# Reading the interface between a minibinder and a carrier domain

The target is a carrier domain-containing protein from the FCB group of bacteria, or possibly one domain of it.

Target sequence: MATGTWEKLRMLVSKQFSIHQRHIKPDTNIYADLGADELDILNLSIRVEETFNIHIPNEKLATLRGRAEGIVALIATLSCEQRPARTLGTLNSQGK

The starting design is a 78-residue minibinder: PSEEELRREIRRLIREGLEEPPKIQRLLIEIYRLRIRESGEDYEEALEKLKEIFEGLRYFRERGNVEEAERFVDRMLQ

Backbone model:
């Protein structure tokens, strides 16, 4: 499990939906359990992209309506596929 | 904030070189929430428009076409 990714996602969801992180579990469904509408999902996707420095294709947005652990898996997959070089170790991806 | 105020801020952010796409995207969501609430815009149409605008902004940002991005957003918000 990507512990850092999970912790960051939990924080984003906590802030956007104004709930304590302790209430957000791997099996939490952002859409069904937290009452998100589709605009909330789109907004969450923006925050995820910003936080993890990835692009979420439109056809993958449905994943954000599922369980939080599925979103973590999506982030991990996209981060790996979209890595600009090797790892973050030598180059900061935000190093403008 | 009125839709005109939101559009003014979006133009400002685009003219700054599209450095803050997440801020622009969030302001666009605010515009469509306003339109749905106040003007009766269809929810599903708003979602599809937002996705289309986001794809276009990504396209113009990747190519450095700031002026085209501004014109594109203005056209899509008509």
């Amino acid at each position: 499990m990507a512990t850092g990714t999970w912790e960051k996602l939990r924080m984003l969801v906590s802030k956007q939906f104004s709930i304590h992180q302790r209430h957000i579990k791997p099996d939490t469904n952002i859409y069904a359990d937290l009452g998100a509408d589709e605009l909330d999902i789109l907004n969450l996707s923006i925050r995820v992209e910003e936080t993890f420095n990835i692009h979420i294709p439109n056809e993958k947005l449905a994943t954000l309506r599922g369980r939080a652990e599925g979103i973590v898996a999506l982030i991990a997959t996209l981060s790996c596929e979209q890595r600009p070089a090797r790892t973050l170790g030598t180059l900061n991806s935000q190093g403008k | 904030p009125s839709e005109e105020e939101l559009r003014r801020e979006i133009r400002r952010l685009i003219r700054e070189g599209l450095e803050e796409p997440p801020k622009i995207q969030r302001l666009l969501i605010e515009i469509y929430r306003l339109r749905i609430r106040e003007s009766g815009e269809d929810y599903e149409e708003a979602l599809e428009k937002l996705k289309e605008i986001f794809e276009g902004l990504r396209y113009f940002r990747e190519r450095g076409n700031v002026e085209e991005a501004e014109r594109f957003v203005d056209r899509m918000l008509q």

All structures and outcomes here are computed predictions rather than measurements.

The binder meets the target with its second and third helices. Binder Gln25, Ile29, Leu50 and Phe54 cover a hydrophobic patch formed by target Leu42 and Ile46. On one side, binder Arg33 and Tyr43 meet the largely acidic target stretch from Asp37 to Asp40. On another, binder Glu55 and Arg58 reach target Asn58 and His55. Each mutant is built on, and compared with, the best design so far, called the incumbent.

## 1. I36T/F54Y

Binder Ile36 grazes target Leu39, while Phe54 rests on target Leu42 and Ile46. Together, I36T/F54Y probably impairs binding severely, and no reliable complex is predicted. A hydroxyl may be unwelcome on the hydrophobic patch, but either mutation could be responsible.

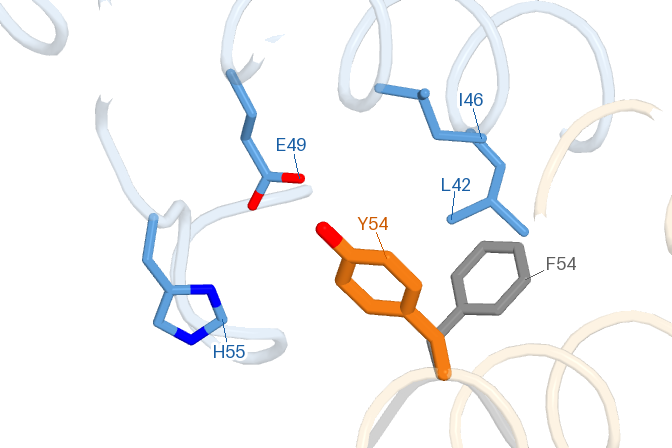
F54Y laid onto the earlier design's pose, with the old side chain gray, the new one orange, and target Leu42, Ile46, Glu49 and His55 blue. Only one of the repeated predictions is pictured each time, with dashes for its possible hydrogen bonds; some don't hold up in repeat predictions, and the text doesn't count them.

## 2. R33K

Binder Arg33 forms salt bridges with target Asp37 and Asp40 and lies against Leu39. Computed against the incumbent, R33K is strongly negative for binding, and the binder's placement becomes uncertain. Lysine keeps the charge, so charge alone seems insufficient here, but the contacts do not explain so large a loss.

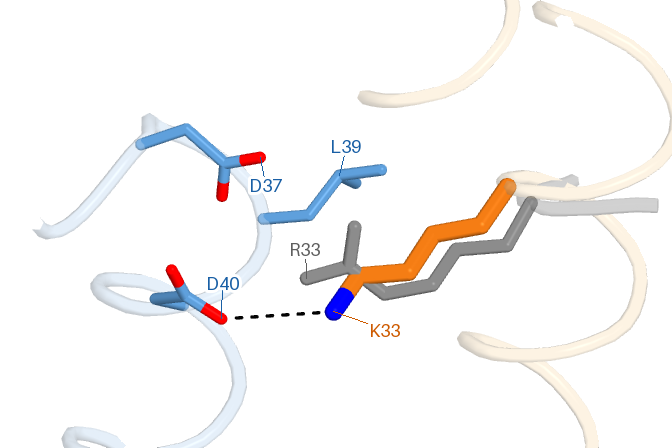
R33K beside target Asp37, Leu39 and Asp40.

## 3. Y43T/F54V

Binder Tyr43 lies along target Asp37, Glu38 and Leu39, hydrogen bonding to the backbone of the latter two, and Phe54 covers the hydrophobic patch. With Y43T/F54V, predicted binding deteriorates sharply, leaving no dependable pose. Short, branched side chains plausibly cannot reach where the rings did, though their separate effects are unknown.

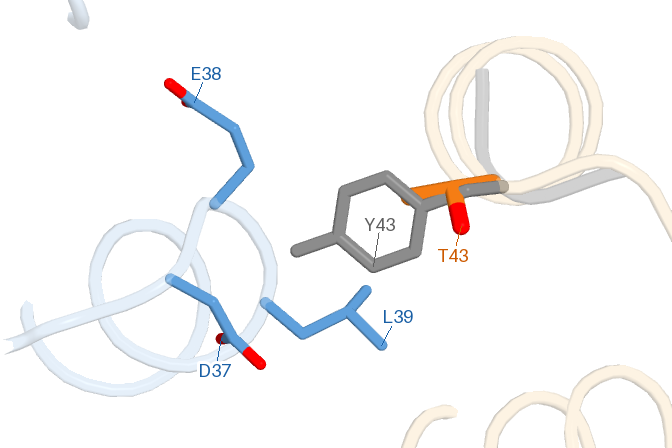
Y43T laid onto the earlier design's pose, beside target Asp37, Glu38 and Leu39.

## 4. R26L

Binder Arg26 touches target Ile46 and pairs with Glu50, but also sits near the like charge of target Arg47. Variant R26L shows a predicted gain in affinity and becomes the incumbent.

Leu26 settles against target Asn43 and Ile46, while binder Lys51 loses contact with target Leu61. Relieving repulsion while providing nonpolar packing probably outweighs the lost salt bridge, a reminder to judge a charge by all its neighbours.

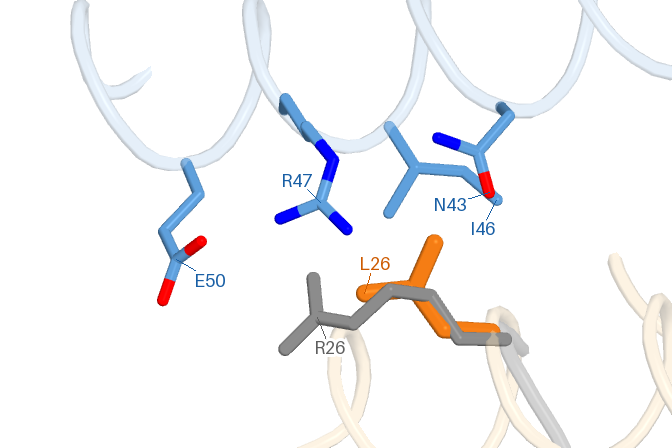
R26L among target Asn43, Ile46, Arg47 and Glu50.

## 5. L50W/F54M

Binder Leu50 and Phe54 both touch target Leu42, and Phe54 also meets target Ile46. Relative to the incumbent, L50W/F54M greatly weakens the modelled association, and no trustworthy arrangement emerges. Tryptophan may crowd the patch, or flexible methionine may replace the ring poorly; the pair cannot distinguish these possibilities.

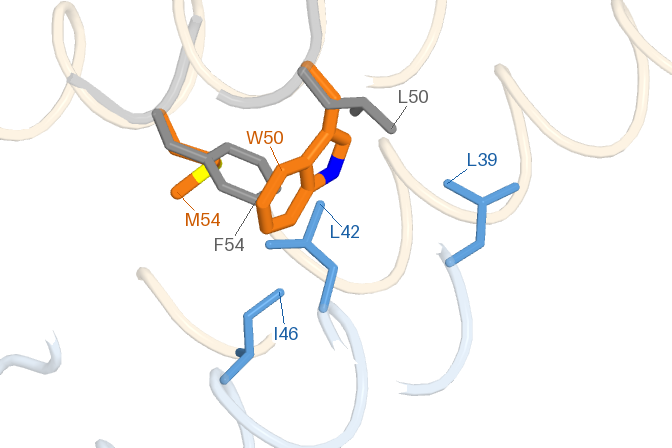
L50W/F54M laid onto the earlier design's pose, beside target Leu39, Leu42 and Ile46.

## 6. F54L

Here binder Phe54, which spans target Leu42 and Ile46, changes alone. F54L is predicted to impair binding. Leu54 only brushes target Ile46, suggesting that hydrophobicity is not enough at this position without the reach to make contact.

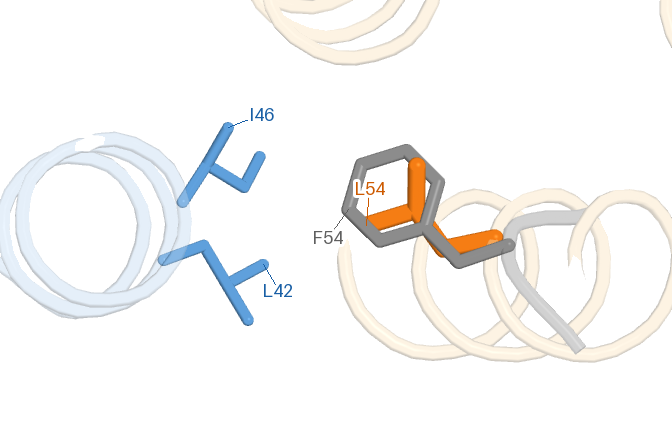
F54L beside target Leu42 and Ile46.

## 7. R33P/R58Y

Binder Arg33 engages target Asp37, Leu39 and Asp40, while Arg58 leans on target His55. The computed outcome of R33P/R58Y is strongly negative for binding.

Pro33 keeps the Leu39 contact without the salt bridges, and Tyr58 still meets His55. Other contacts shift both ways: binder Ile29 gains target Ile46, for example, but it and Leu26 lose target Asn43. Proline may distort the second helix, although Tyr58 could also contribute.

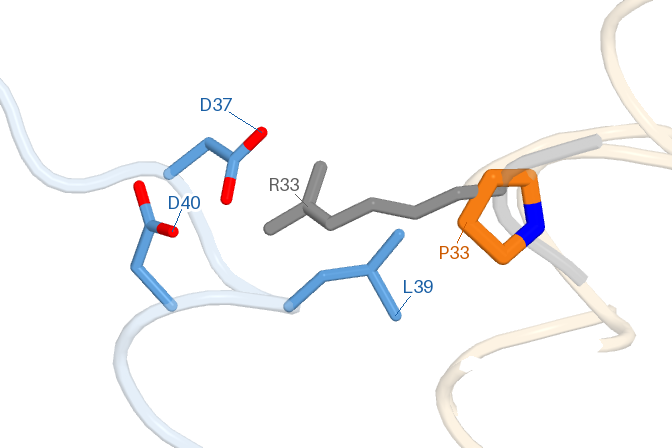
R33P beside target Asp37, Leu39 and Asp40.

## 8. E55R

Binder Glu55 hydrogen bonds to target Asn58, and E55R reverses its charge. Predicted binding deteriorates steeply versus the incumbent, and the binder cannot be placed with confidence. This design may depend on that hydrogen bond to secure its third helix.

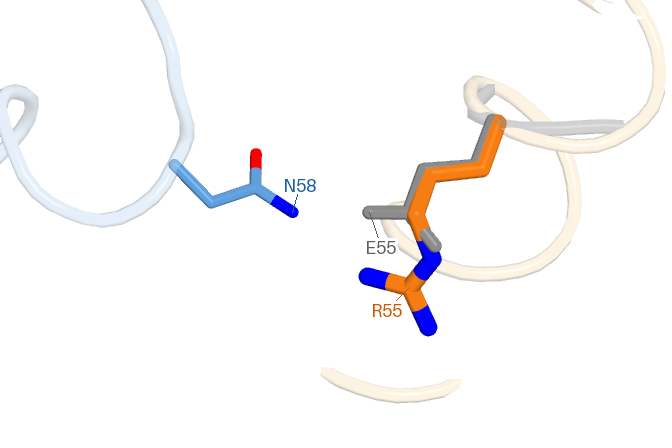
E55R laid onto the earlier design's pose, beside target Asn58.

## 9. R58F

Binder Arg58 rests against target His55. Variant R58F shows a large predicted loss in affinity. Phe58 finds no stable partner, and binder Lys51 slips off target Asn58, although Tyr43 gains a hydrogen bond to target Asp37. In this setting, the ring apparently cannot hold that edge of the interface.

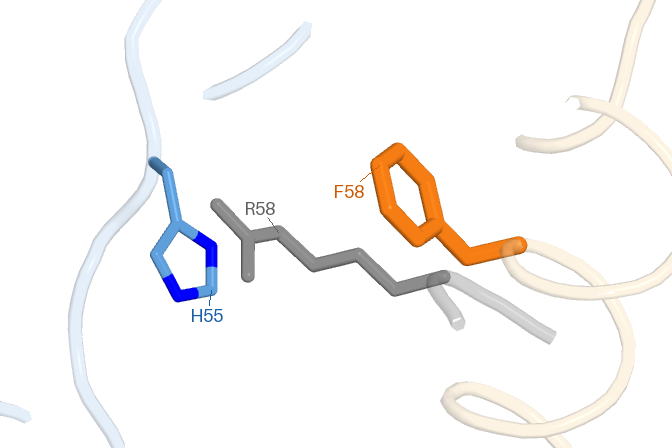
R58F beside target His55.

## 10. P22S/F54K

Binder Pro22 touches target Glu50, and Phe54 sits on target Leu42 and Ile46. Relative to the incumbent, P22S/F54K strengthens the predicted association, and both mutations are carried forward with R26L.

Ser22 keeps the Glu50 contact. Lys54 forms a salt bridge with target Glu49 and a hydrogen bond to the backbone of target Ile56. Binder Lys51 regains target Leu61, and both it and Glu55 add backbone-mediated hydrogen bonds with target Asn58. Lysine's long chain and charged tip plausibly anchor the third helix to polar partners beside the patch, though its contribution cannot be separated from serine's.

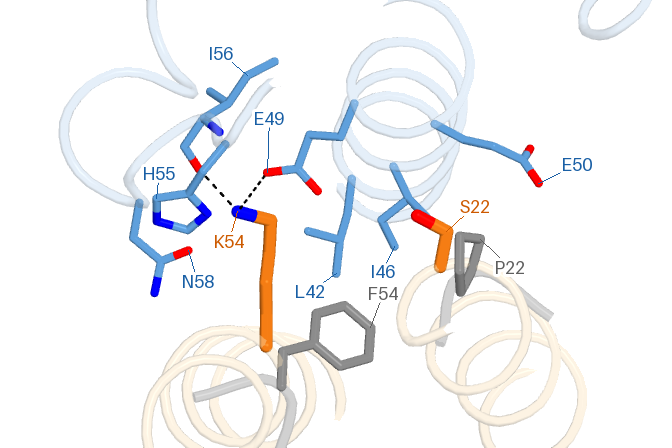
P22S/F54K with target Leu42, Ile46, Glu49, Glu50, His55, Ile56 and Asn58.

## 11. R58F

In the new incumbent, binder Arg58 both touches and hydrogen bonds to target His55. Here R58F is predicted to improve binding, and it is kept.

Phe58 gives up the hydrogen bond but lies against His55, a contact it could not hold in mutant 9. Only P22S/F54K distinguishes the two backgrounds, so perhaps the new anchoring one helical turn away positions the ring.

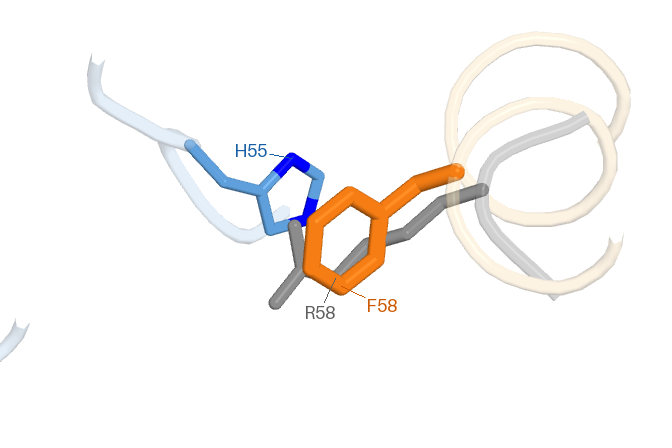
R58F with target His55.

## 12. Q25Y/L47E

Binder Gln25 contacts target Ile46, and Leu47 contacts target Glu38. Computed against the incumbent, Q25Y/L47E is strongly negative for binding.

Tyr25 still meets Ile46. Glu47 gains a salt bridge with target Arg65 but presses its negative charge close to Glu38. Binder Tyr43 and Glu55 also lose hydrogen bonds to the target backbone at Leu39 and Asn58, respectively. Repulsion may unsettle the interface, though the bulkier Tyr25 could share the blame.

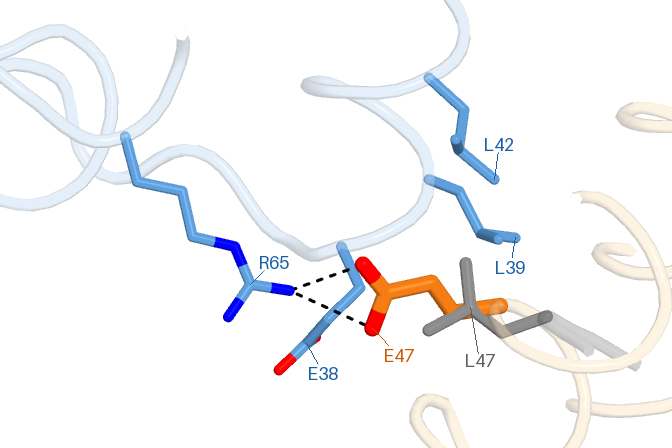
L47E among target Glu38, Leu39, Leu42 and Arg65.

## 13. R33V

Binder Arg33 still pairs with target Asp37 and Asp40 and touches Leu39. Variant R33V shows essentially no change in predicted affinity, so the incumbent stays.

Val33 merely skims Leu39. The salt bridges vanish, as do binder Tyr43's hydrogen bond to target Asp37 and Leu26's contact with target Asn43. The bridges therefore seem dispensable in this background, and their loss is a doubtful explanation for mutants 2 and 7.

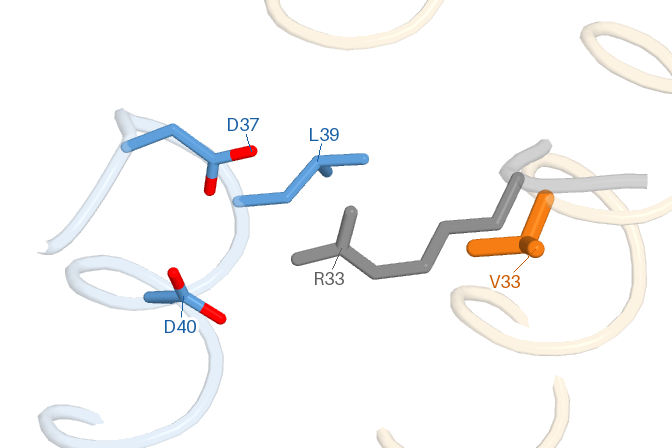
R33V beside target Asp37, Leu39 and Asp40.

## 14. E55R

Binder Glu55 now hydrogen bonds to target His55 and the backbone of Asn58, which it also lies against. Relative to the incumbent, E55R leaves the modelled association about the same and is not adopted.

Arg55 trades those contacts for a salt bridge with target Glu59. That compensation, perhaps with support from binder Lys54, may explain the contrast with mutant 8.

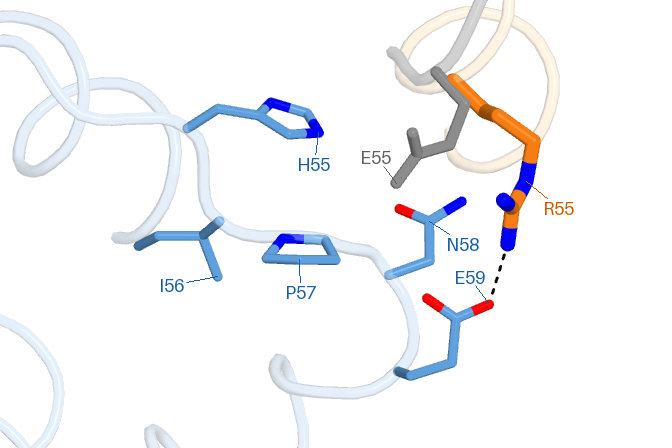
E55R beside target His55, Ile56, Pro57, Asn58 and Glu59.

## 15. S22H/K54Q

Binder Ser22 touches target Glu50, while Lys54 lies on target Leu42 and bonds to Glu49 and the Ile56 backbone. S22H/K54Q is expected to impair binding severely.

His22 spreads across target Ile46, Glu49 and Glu50, whereas Gln54 touches only Ile46. Losing lysine's polar anchor is a likely cause, but crowding by histidine cannot be excluded.

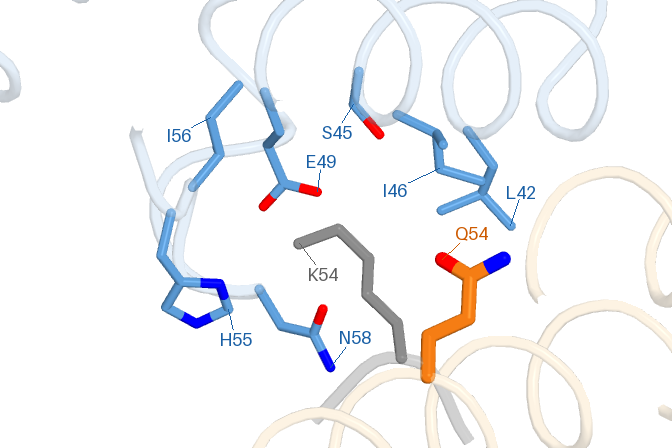
K54Q with target Leu42, Ser45, Ile46, Glu49, His55, Ile56 and Asn58.

## 16. F58I

Binder Phe58 lies against target His55. Computed against the incumbent, F58I is negative for binding. Ile58 retains that contact, so the difference may lie in shape: a flat aromatic ring could suit histidine better than a branched aliphatic chain does.

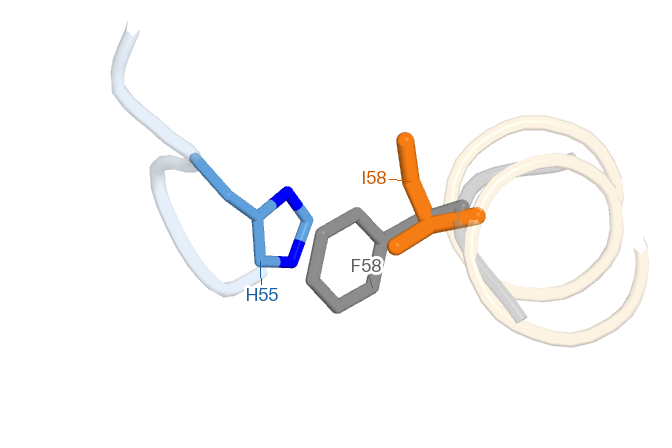
F58I beside target His55.

## The resulting design

The best design is mutant 11, carrying P22S/R26L/F54K/R58F. Its interface is confidently modelled, and its predicted binding is far better than the starting design's.

Final sequence: PSEEELRREIRRLIREGLEEPSKIQLLLIEIYRLRIRESGEDYEEALEKLKEIKEGLFYFRERGNVEEAERFVDRMLQ

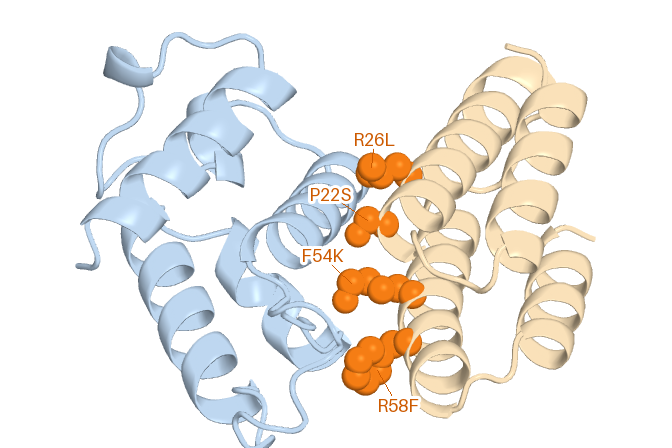
The final complex, with the target pale blue, the binder pale orange, and side chains that differ from the start as orange spheres.

## What this target wants

The predictions favor a largely nonpolar centre over target Leu42 and Ile46, supplied by binder Leu26, Ile29 and Leu50 alongside Gln25. At binder position 26, near target Arg47, leucine is preferred to arginine even at the cost of a salt bridge.

Beside that centre, they favor binder Lys54, introduced together with Ser22, reaching target Glu49 and the Ile56 backbone. Once that pair is present, aromatic Phe58 suits target His55. Binder Tyr43 holds the target backbone at Glu38 and Leu39 and looks worth preserving, although it is never changed alone. Binder positions 33 and 55 accept valine and arginine, respectively, in the final background, but mutations at both are costly in earlier ones.

The predictions argue against shrinking binder position 54 and, less certainly because the evidence comes from paired mutations, against an acid facing target Glu38, a bulky residue at binder position 50, or proline at position 33. They also favor retesting a mutation after its neighbours change, since the same side chain can hurt one design and help another.